Scientist: The target is a bacterial cyclase, or possibly one domain of it: MDLMITAHIKSSYEEWKGLFDADAGPRGDLCDEARTMVGKVDERTAIIALFDVDMAALGQRLNDPEFQKMTEPYVDHHDVYTIEPMAPPG

The starting binder is a nanobody, numbered sequentially along its chain: DVQLVESGGGLVQAGGSLRVSCAASGRTSSINIMGWFRQAPGKEREFVAAISLLIGYMYYADSVKGRFTISRDSAKNTVYLQMNSLKPEDTAVYYCAAIAGLTVGRKDLRGLVDYWGQGTQVTVSS

Predicted complex (target, then binder):
Amino acid sequence: MDLMITAHIKSSYEEWKGLFDADAGPRGDLCDEARTMVGKVDERTAIIALFDVDMAALGQRLNDPEFQKMTEPYVDHHDVYTIEPMAPPG
Amino acid sequence: DVQLVESGGGLVQAGGSLRVSCAASGRTSSINIMGWFRQAPGKEREFVAAISLLIGYMYYADSVKGRFTISRDSAKNTVYLQMNSLKPEDTAVYYCAAIAGLTVGRKDLRGLVDYWGQGTQVTVSS
């Protein structure tokens, strides 16, 4: 499943981005990391595209207390959207 | 529209356990989060627990962590709240809630609720 995510950041963007980049290994177990995209909206907001996401594995990681403890200083919450390619005939 | 029907409330002794259920019907494909709030007499309705139906991400209020467990059935139309180690301060009307949006990590879901159930009474005697 492909996802678009808005990250609502409570650290600086740079601090959050450092954490995000450091998590690339474990994230690659959940999705096609080579296709991952990140955009900076402002100091408190990033947009993330994840592709080919294993939704069950994502849920398990998000529920992991160690992951929650690691991310808590950096992220307030995420809004998550499922996305699909536009259908022809476009 | 979505209809939410709670069941399983009742009277239980302190230290006991109780399980409440919420069944959703109607346009349930539009619902991404289901959960529970509670309201004691003279108090505001407060968040208890919720689960993302798609991702399985679970939310718990600090006051219930370790004692309450939220879960969903495989059909994703029913959520359950298993309440263990109950205390008199858990006495309240428990309301099922449903949210159309999908979010992760929020501490306050109250302003996001789109649909409410009618409530089920839980009473914990000392």

Colleague: All structures and binding effects here come from prediction, not laboratory measurement.

Scientist: Do Y57G and L102V together leave the nanobody's predicted binding better or worse?

Colleague: Far worse. In the starting design, our baseline, Y57 in CDR2 rests against the target's L62, while L102 in CDR3 touches the target's V80 and hydrogen-bonds with it backbone to backbone. The mutant has no reliable placement on the target. Both edits remove nonpolar surface, so either could be responsible.

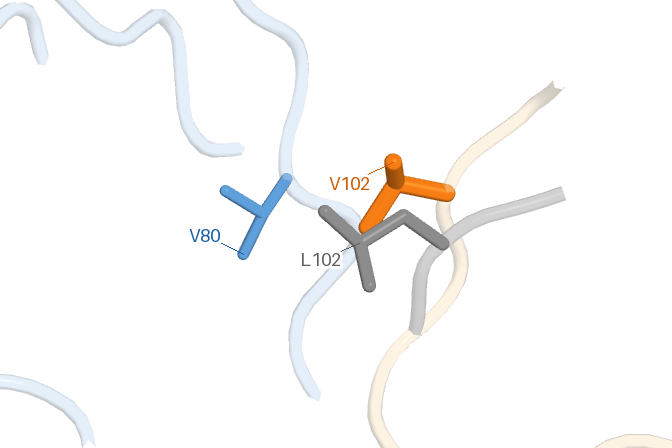
L102V beside the target's V80, with the old side chain gray, the new one orange and target residues blue. Here and below, any dashes link polar atoms that lie close in one sampled model; the text goes by what most predictions agree on, which may be fewer bonds.

Scientist: Is the mutant with L102I and V104D predicted to bind worse than the baseline?

Colleague: Yes, much worse, and its position becomes uncertain. V104 in CDR3 normally contacts the target's L62 and makes a backbone hydrogen bond with the target's H78. Aspartate would bring a charge against that leucine, which is probably costly, but isoleucine also moves the branch point at 102, and the effects can't be separated.

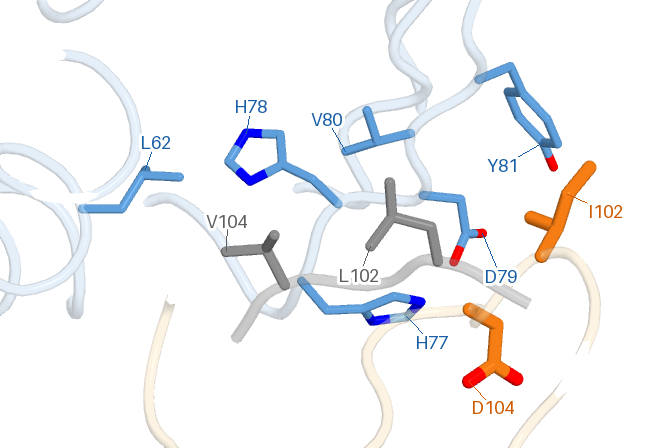
V104D and L102I, laid onto the earlier design's pose, with the target's L62 and H77 through Y81.

Scientist: How does L54I with V104L look for binding?

Colleague: Poor; predicted binding deteriorates, with no dependable bound arrangement. In the baseline, L54 in CDR2 lies against the target's M55, and V104 against its L62. Both replacements stay hydrophobic, which suggests that shape matters at one or both sites.

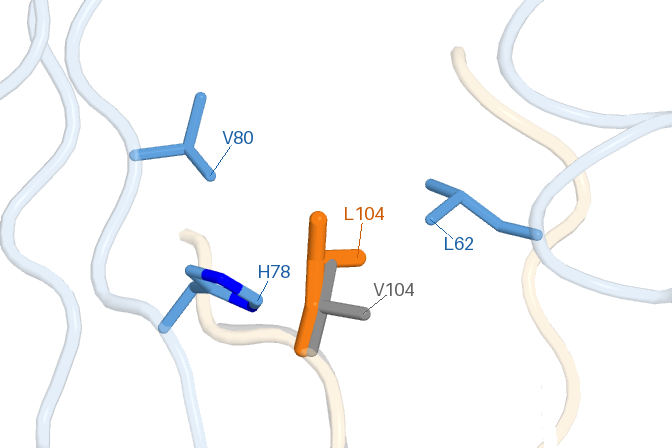
V104L with the target's L62, H78 and V80.

Scientist: Is T103V likely to be harmful to binding?

Colleague: Yes, it is predicted to harm it. T103 in CDR3 hydrogen-bonds to the target's D79 and the backbone of its H78. Valine is similar in size but has no hydroxyl, and instead just leans on the target's H77. The binder's R106 also loses its salt bridge to D79. This polar spot seems to need a hydrogen-bonding side chain.

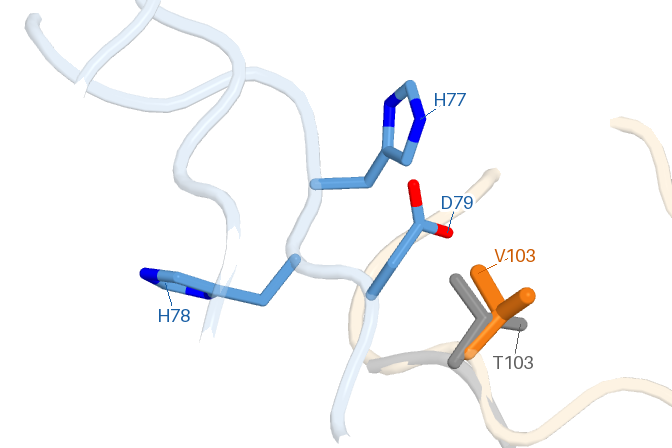
T103V with the target's H77, H78 and D79.

Scientist: Does R106T hurt the modelled binding?

Colleague: Yes, badly. R106 in CDR3 lies along the target's H77, hydrogen-bonds to it and forms that salt bridge with D79. With threonine, the complex can't be placed with confidence. A short, neutral side chain presumably lacks the reach or the charge this site needs.

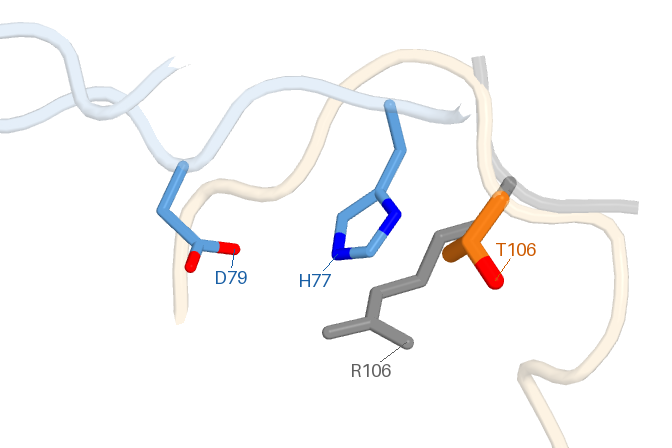
R106T with the target's H77 and D79.

Scientist: Tell me whether R110E leaves predicted binding better or worse than the baseline.

Colleague: Better, so this mutant becomes the baseline. Neither arginine nor glutamate at this CDR3 position touches the target consistently. Elsewhere, the binder's I55 gains contact with the target's V80, while R106 loses its hydrogen bond to H77 and its salt bridge to D79. The charge reversal may change how the loop sits, but the contacts don't clearly explain the gain.

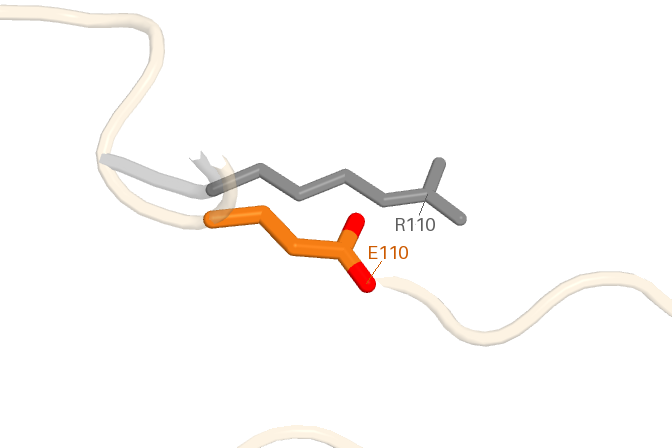
R110E, with no target residue close enough to be drawn.

Scientist: Is the V104A mutant expected to be worse at binding?

Colleague: Yes, far worse, with no trustworthy pose. Alanine could still make the backbone hydrogen bond to the target's H78, but it lacks two of the carbons valine presents to the target's L62. Since this edit comes alone, it shows the side chain matters, probably by filling the space beside that helix residue.

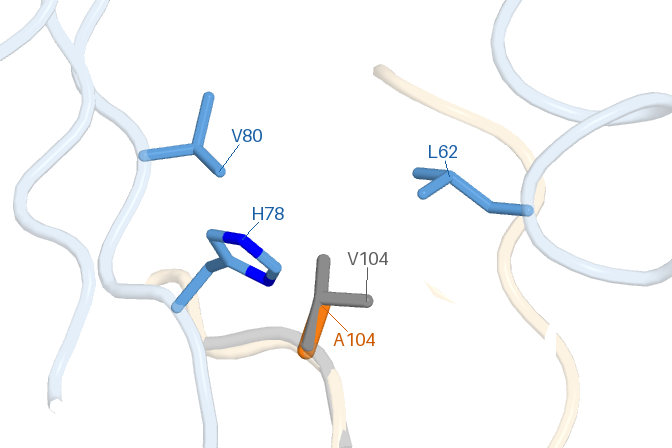
V104A with the target's L62, H78 and V80.

Scientist: How does L102W look for binding?

Colleague: Very poor; modelled binding drops sharply and no clear docking remains. Leucine sits against the target's V80 just where the two backbones pair. Tryptophan's rigid double ring may not fit there without pushing the backbones apart.

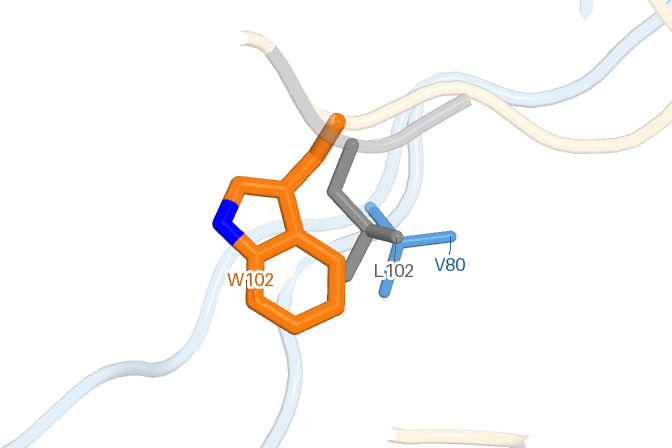
L102W beside the target's V80.

Scientist: Is Y57N likely to damage binding?

Colleague: Yes, severely, according to the prediction. Tyrosine offers the target's L62 a flat, largely nonpolar ring. Asparagine is shorter and polar, so it probably can't cover that leucine, and the mutant finds no settled position.

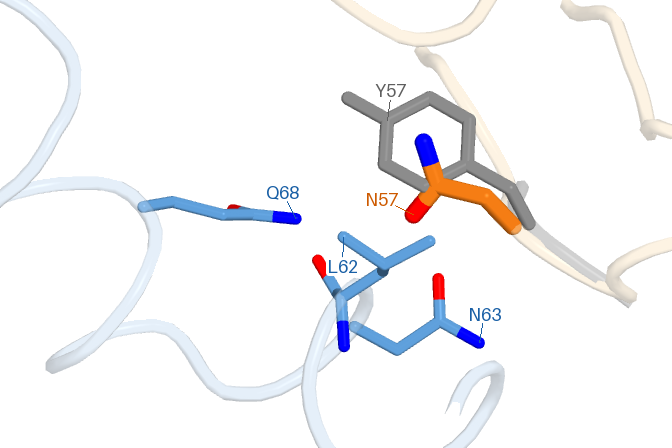
Y57N with the target's L62, N63 and Q68.

Scientist: Do M58L and D114N together hurt binding?

Colleague: No, they are predicted to help, and both join R110E in the baseline. At 58 in CDR2, leucine does what methionine does, touching the target's N63 and hydrogen-bonding to it through the binder's backbone. D114N removes a negative charge in CDR3, where neither residue makes steady target contact. The contacts don't reveal which edit helps, or why.

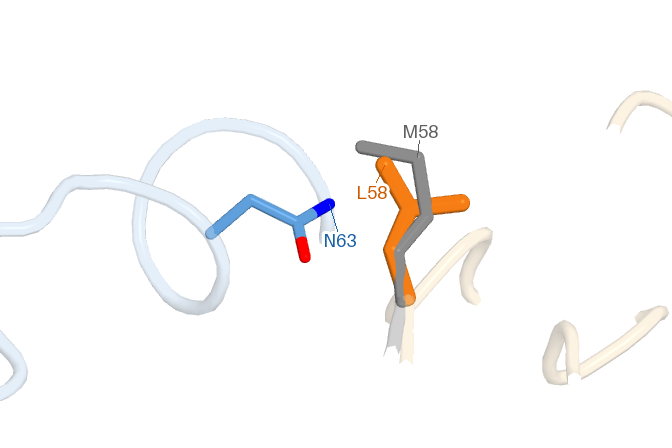
M58L beside the target's N63.

Scientist: Does Y57W leave predicted binding better or worse?

Colleague: Much worse. Tyrosine's contact with the target's L62 gives way to a complex with no well-defined arrangement. Tryptophan is aromatic too, so that alone isn't enough. Its larger ring system may be too bulky against this helix.

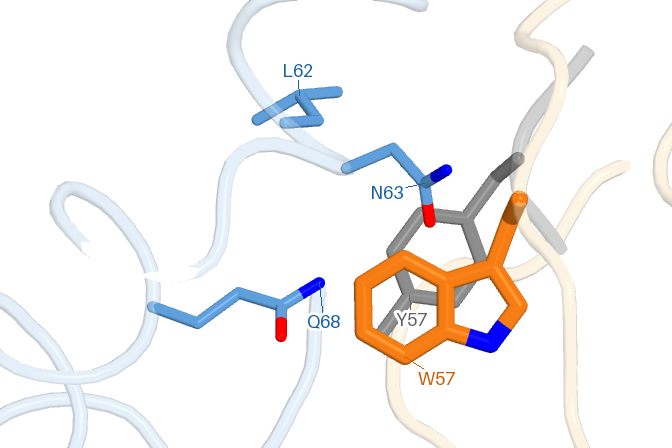
Y57W with the target's L62, N63 and Q68.

Scientist: Is the R106K mutant worse at binding than the baseline?

Colleague: No, they're comparable in the prediction, and arginine stays. In this baseline R106 only rests against the target's H77, and lysine does the same. Given the threonine result, a long, positive side chain seems to suit the site, without needing arginine's particular head group.

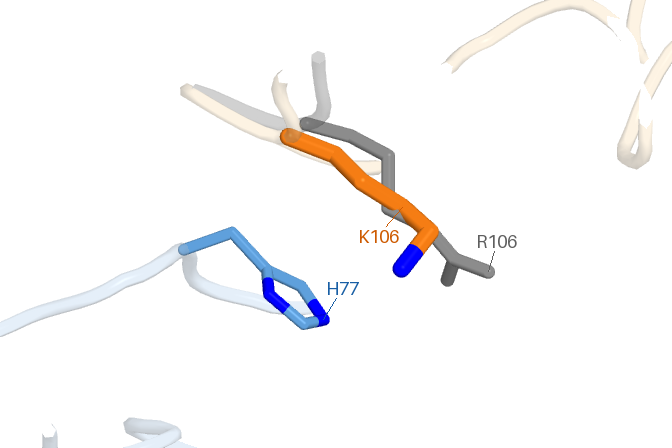
R106K beside the target's H77.

Scientist: How does L54F look for binding?

Colleague: Unfavorable; it is predicted to weaken. L54 now nestles against two target methionines, M1 and M55, whereas phenylalanine keeps no consistent contact with the target. A flat, rigid ring probably fits these side chains less well than leucine's branched tip.

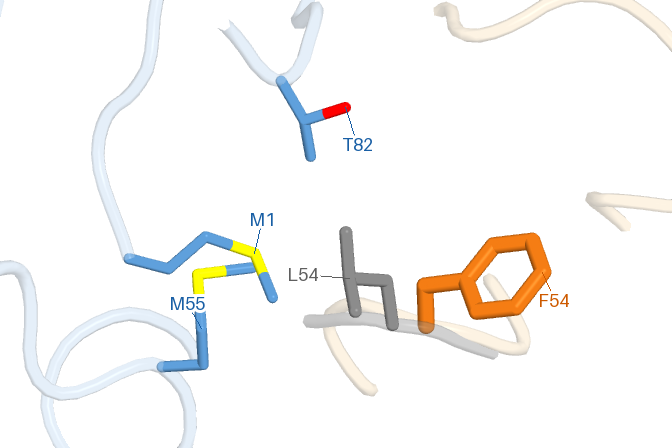
L54F with the target's M1, M55 and T82.

Scientist: Is Y57Q likely to be harmful?

Colleague: Yes, a large loss of binding is predicted, and the placement is unreliable. Glutamine reaches farther than asparagine, but it still offers the target's L62 a polar amide in place of a ring. Extra length apparently can't replace that nonpolar face.

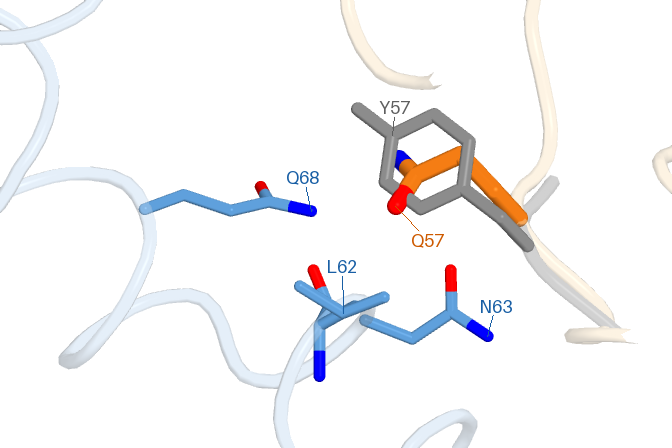
Y57Q with the target's L62, N63 and Q68.

Scientist: Does Y57N hurt binding now that the baseline carries M58L and D114N?

Colleague: Yes, modelled binding again falls steeply, with no convincing pose. Those two edits evidently don't make up for losing the tyrosine against the target's L62.

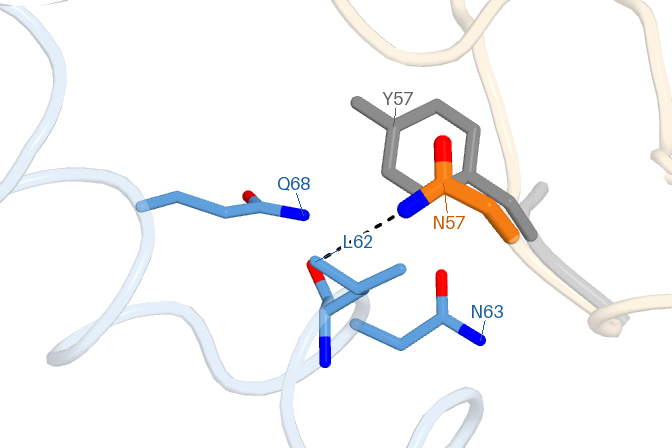
Y57N in this background, with the target's L62, N63 and Q68.

Scientist: Tell me whether L58S with V104N leaves predicted binding better or worse.

Colleague: Far worse, and the binder's location is left in doubt. Serine shrinks the side chain that touches the target's N63, while asparagine puts a polar group where valine meets the target's L62. The backbone hydrogen bonds to N63 and H78 remain chemically possible, but may depend on that packing. The alanine result makes 104 a suspect, though neither edit is isolated here.

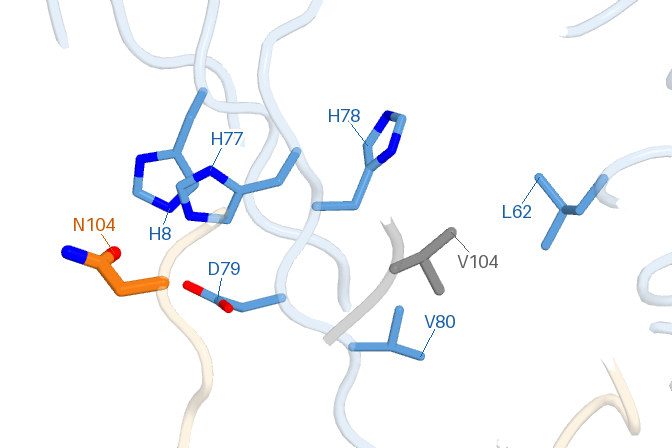
V104N, laid onto the earlier design's pose, with the target's H8, L62 and H77 through V80.

Scientist: Is the G101K mutant predicted to bind worse than the baseline?

Colleague: No, it's better, and G101K is carried forward. Glycine at this CDR3 position has no lasting target contact. Lysine lies against the target's D79 and forms a salt bridge with it. The gain plausibly comes from giving that acidic residue a positive partner, which R106 no longer provides.

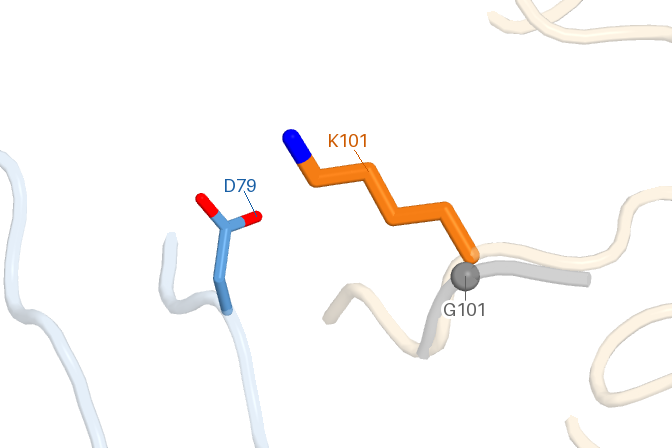
G101K beside the target's D79.

Scientist: How does L58M look for binding?

Colleague: Unremarkable, with predicted binding about unchanged, so leucine stays. Methionine keeps the backbone hydrogen bond to the target's N63 but loses the packing contact, which seems to matter little. Since this reverses M58L, it hints that D114N supplied the earlier gain, although the baseline has since acquired K101.

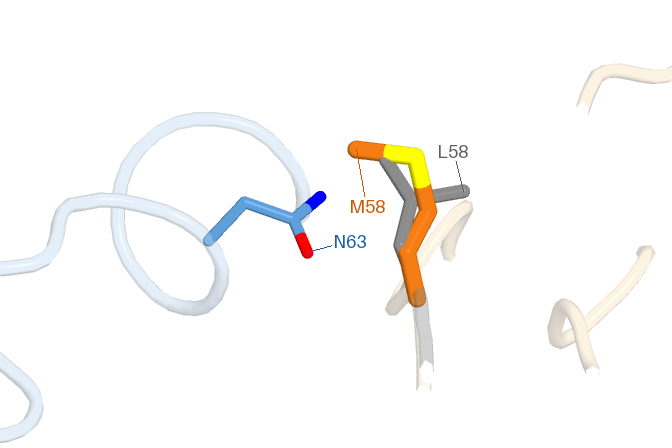
L58M beside the target's N63.

Scientist: Is Y57F likely to be harmful to binding?

Colleague: No, it is predicted to be neutral, and the baseline keeps tyrosine. Phenylalanine contacts the target's L62 just as tyrosine does, so the hydroxyl looks dispensable. Together with the other replacements, this suggests the site needs a single six-membered aromatic ring.

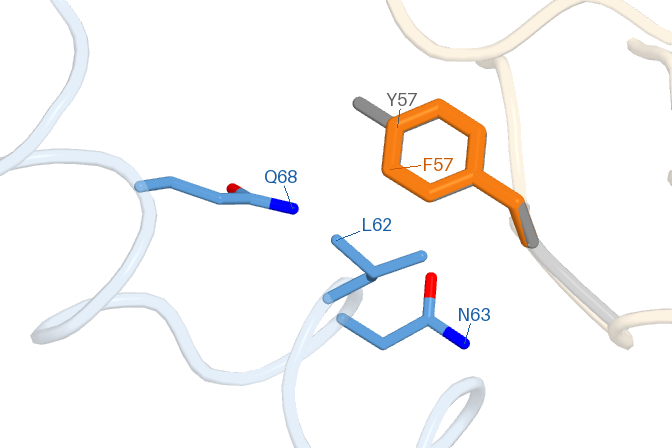
Y57F with the target's L62, N63 and Q68.

Scientist: Which design comes out best overall?

Colleague: The one carrying M58L, G101K, R110E and D114N. It is predicted to bind far better than the starting nanobody, and its interface is modelled with confidence.

Its sequence is: DVQLVESGGGLVQAGGSLRVSCAASGRTSSINIMGWFRQAPGKEREFVAAISLLIGYLYYADSVKGRFTISRDSAKNTVYLQMNSLKPEDTAVYYCAAIAKLTVGRKDLEGLVNYWGQGTQVTVSS

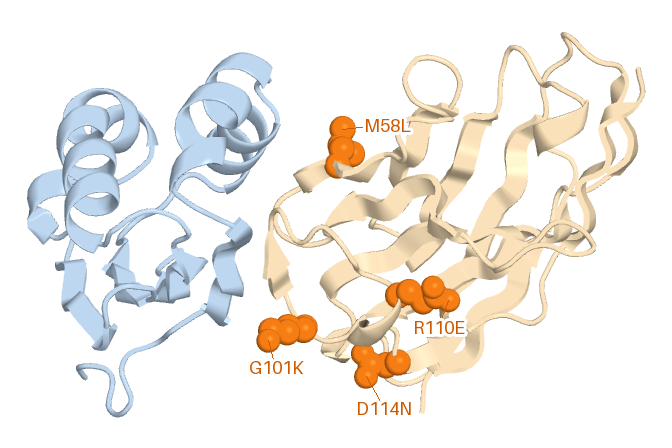
The whole final complex, with the target pale blue, the binder pale orange and side chains that differ from the start shown as orange spheres.

Scientist: So what does this target want from a binder?

Colleague: The predictions favor a CDR3 that pairs with the target's strand from H77 to V80. The binder's L102 and V104 make the backbone hydrogen bonds, with leucine against V80 and valine against L62, and no mutant altering either holds up. Between them, T103 supplies a hydroxyl for H78 and D79. On either side, the predictions favor lysine at 101 to pair with D79, and arginine or lysine at 106 alongside H77.

In CDR2, they favor tyrosine or phenylalanine at 57 against the target's L62, and leucine at 54 against M1 and M55. The binder's I55 touches V80, while the backbone at G56 and 58 hydrogen-bonds to N63, with leucine or methionine equally acceptable at 58. E110 and N114 belong to the best predicted design, but make no steady contact that would explain their role.

The predictions argue against larger rings at 54, 57 or 102, polar amides at 57, removing the hydroxyl at 103, and shortening 104 or 106. They favor keeping the closely fitted hydrophobic contacts and adding a complementary charge beside them.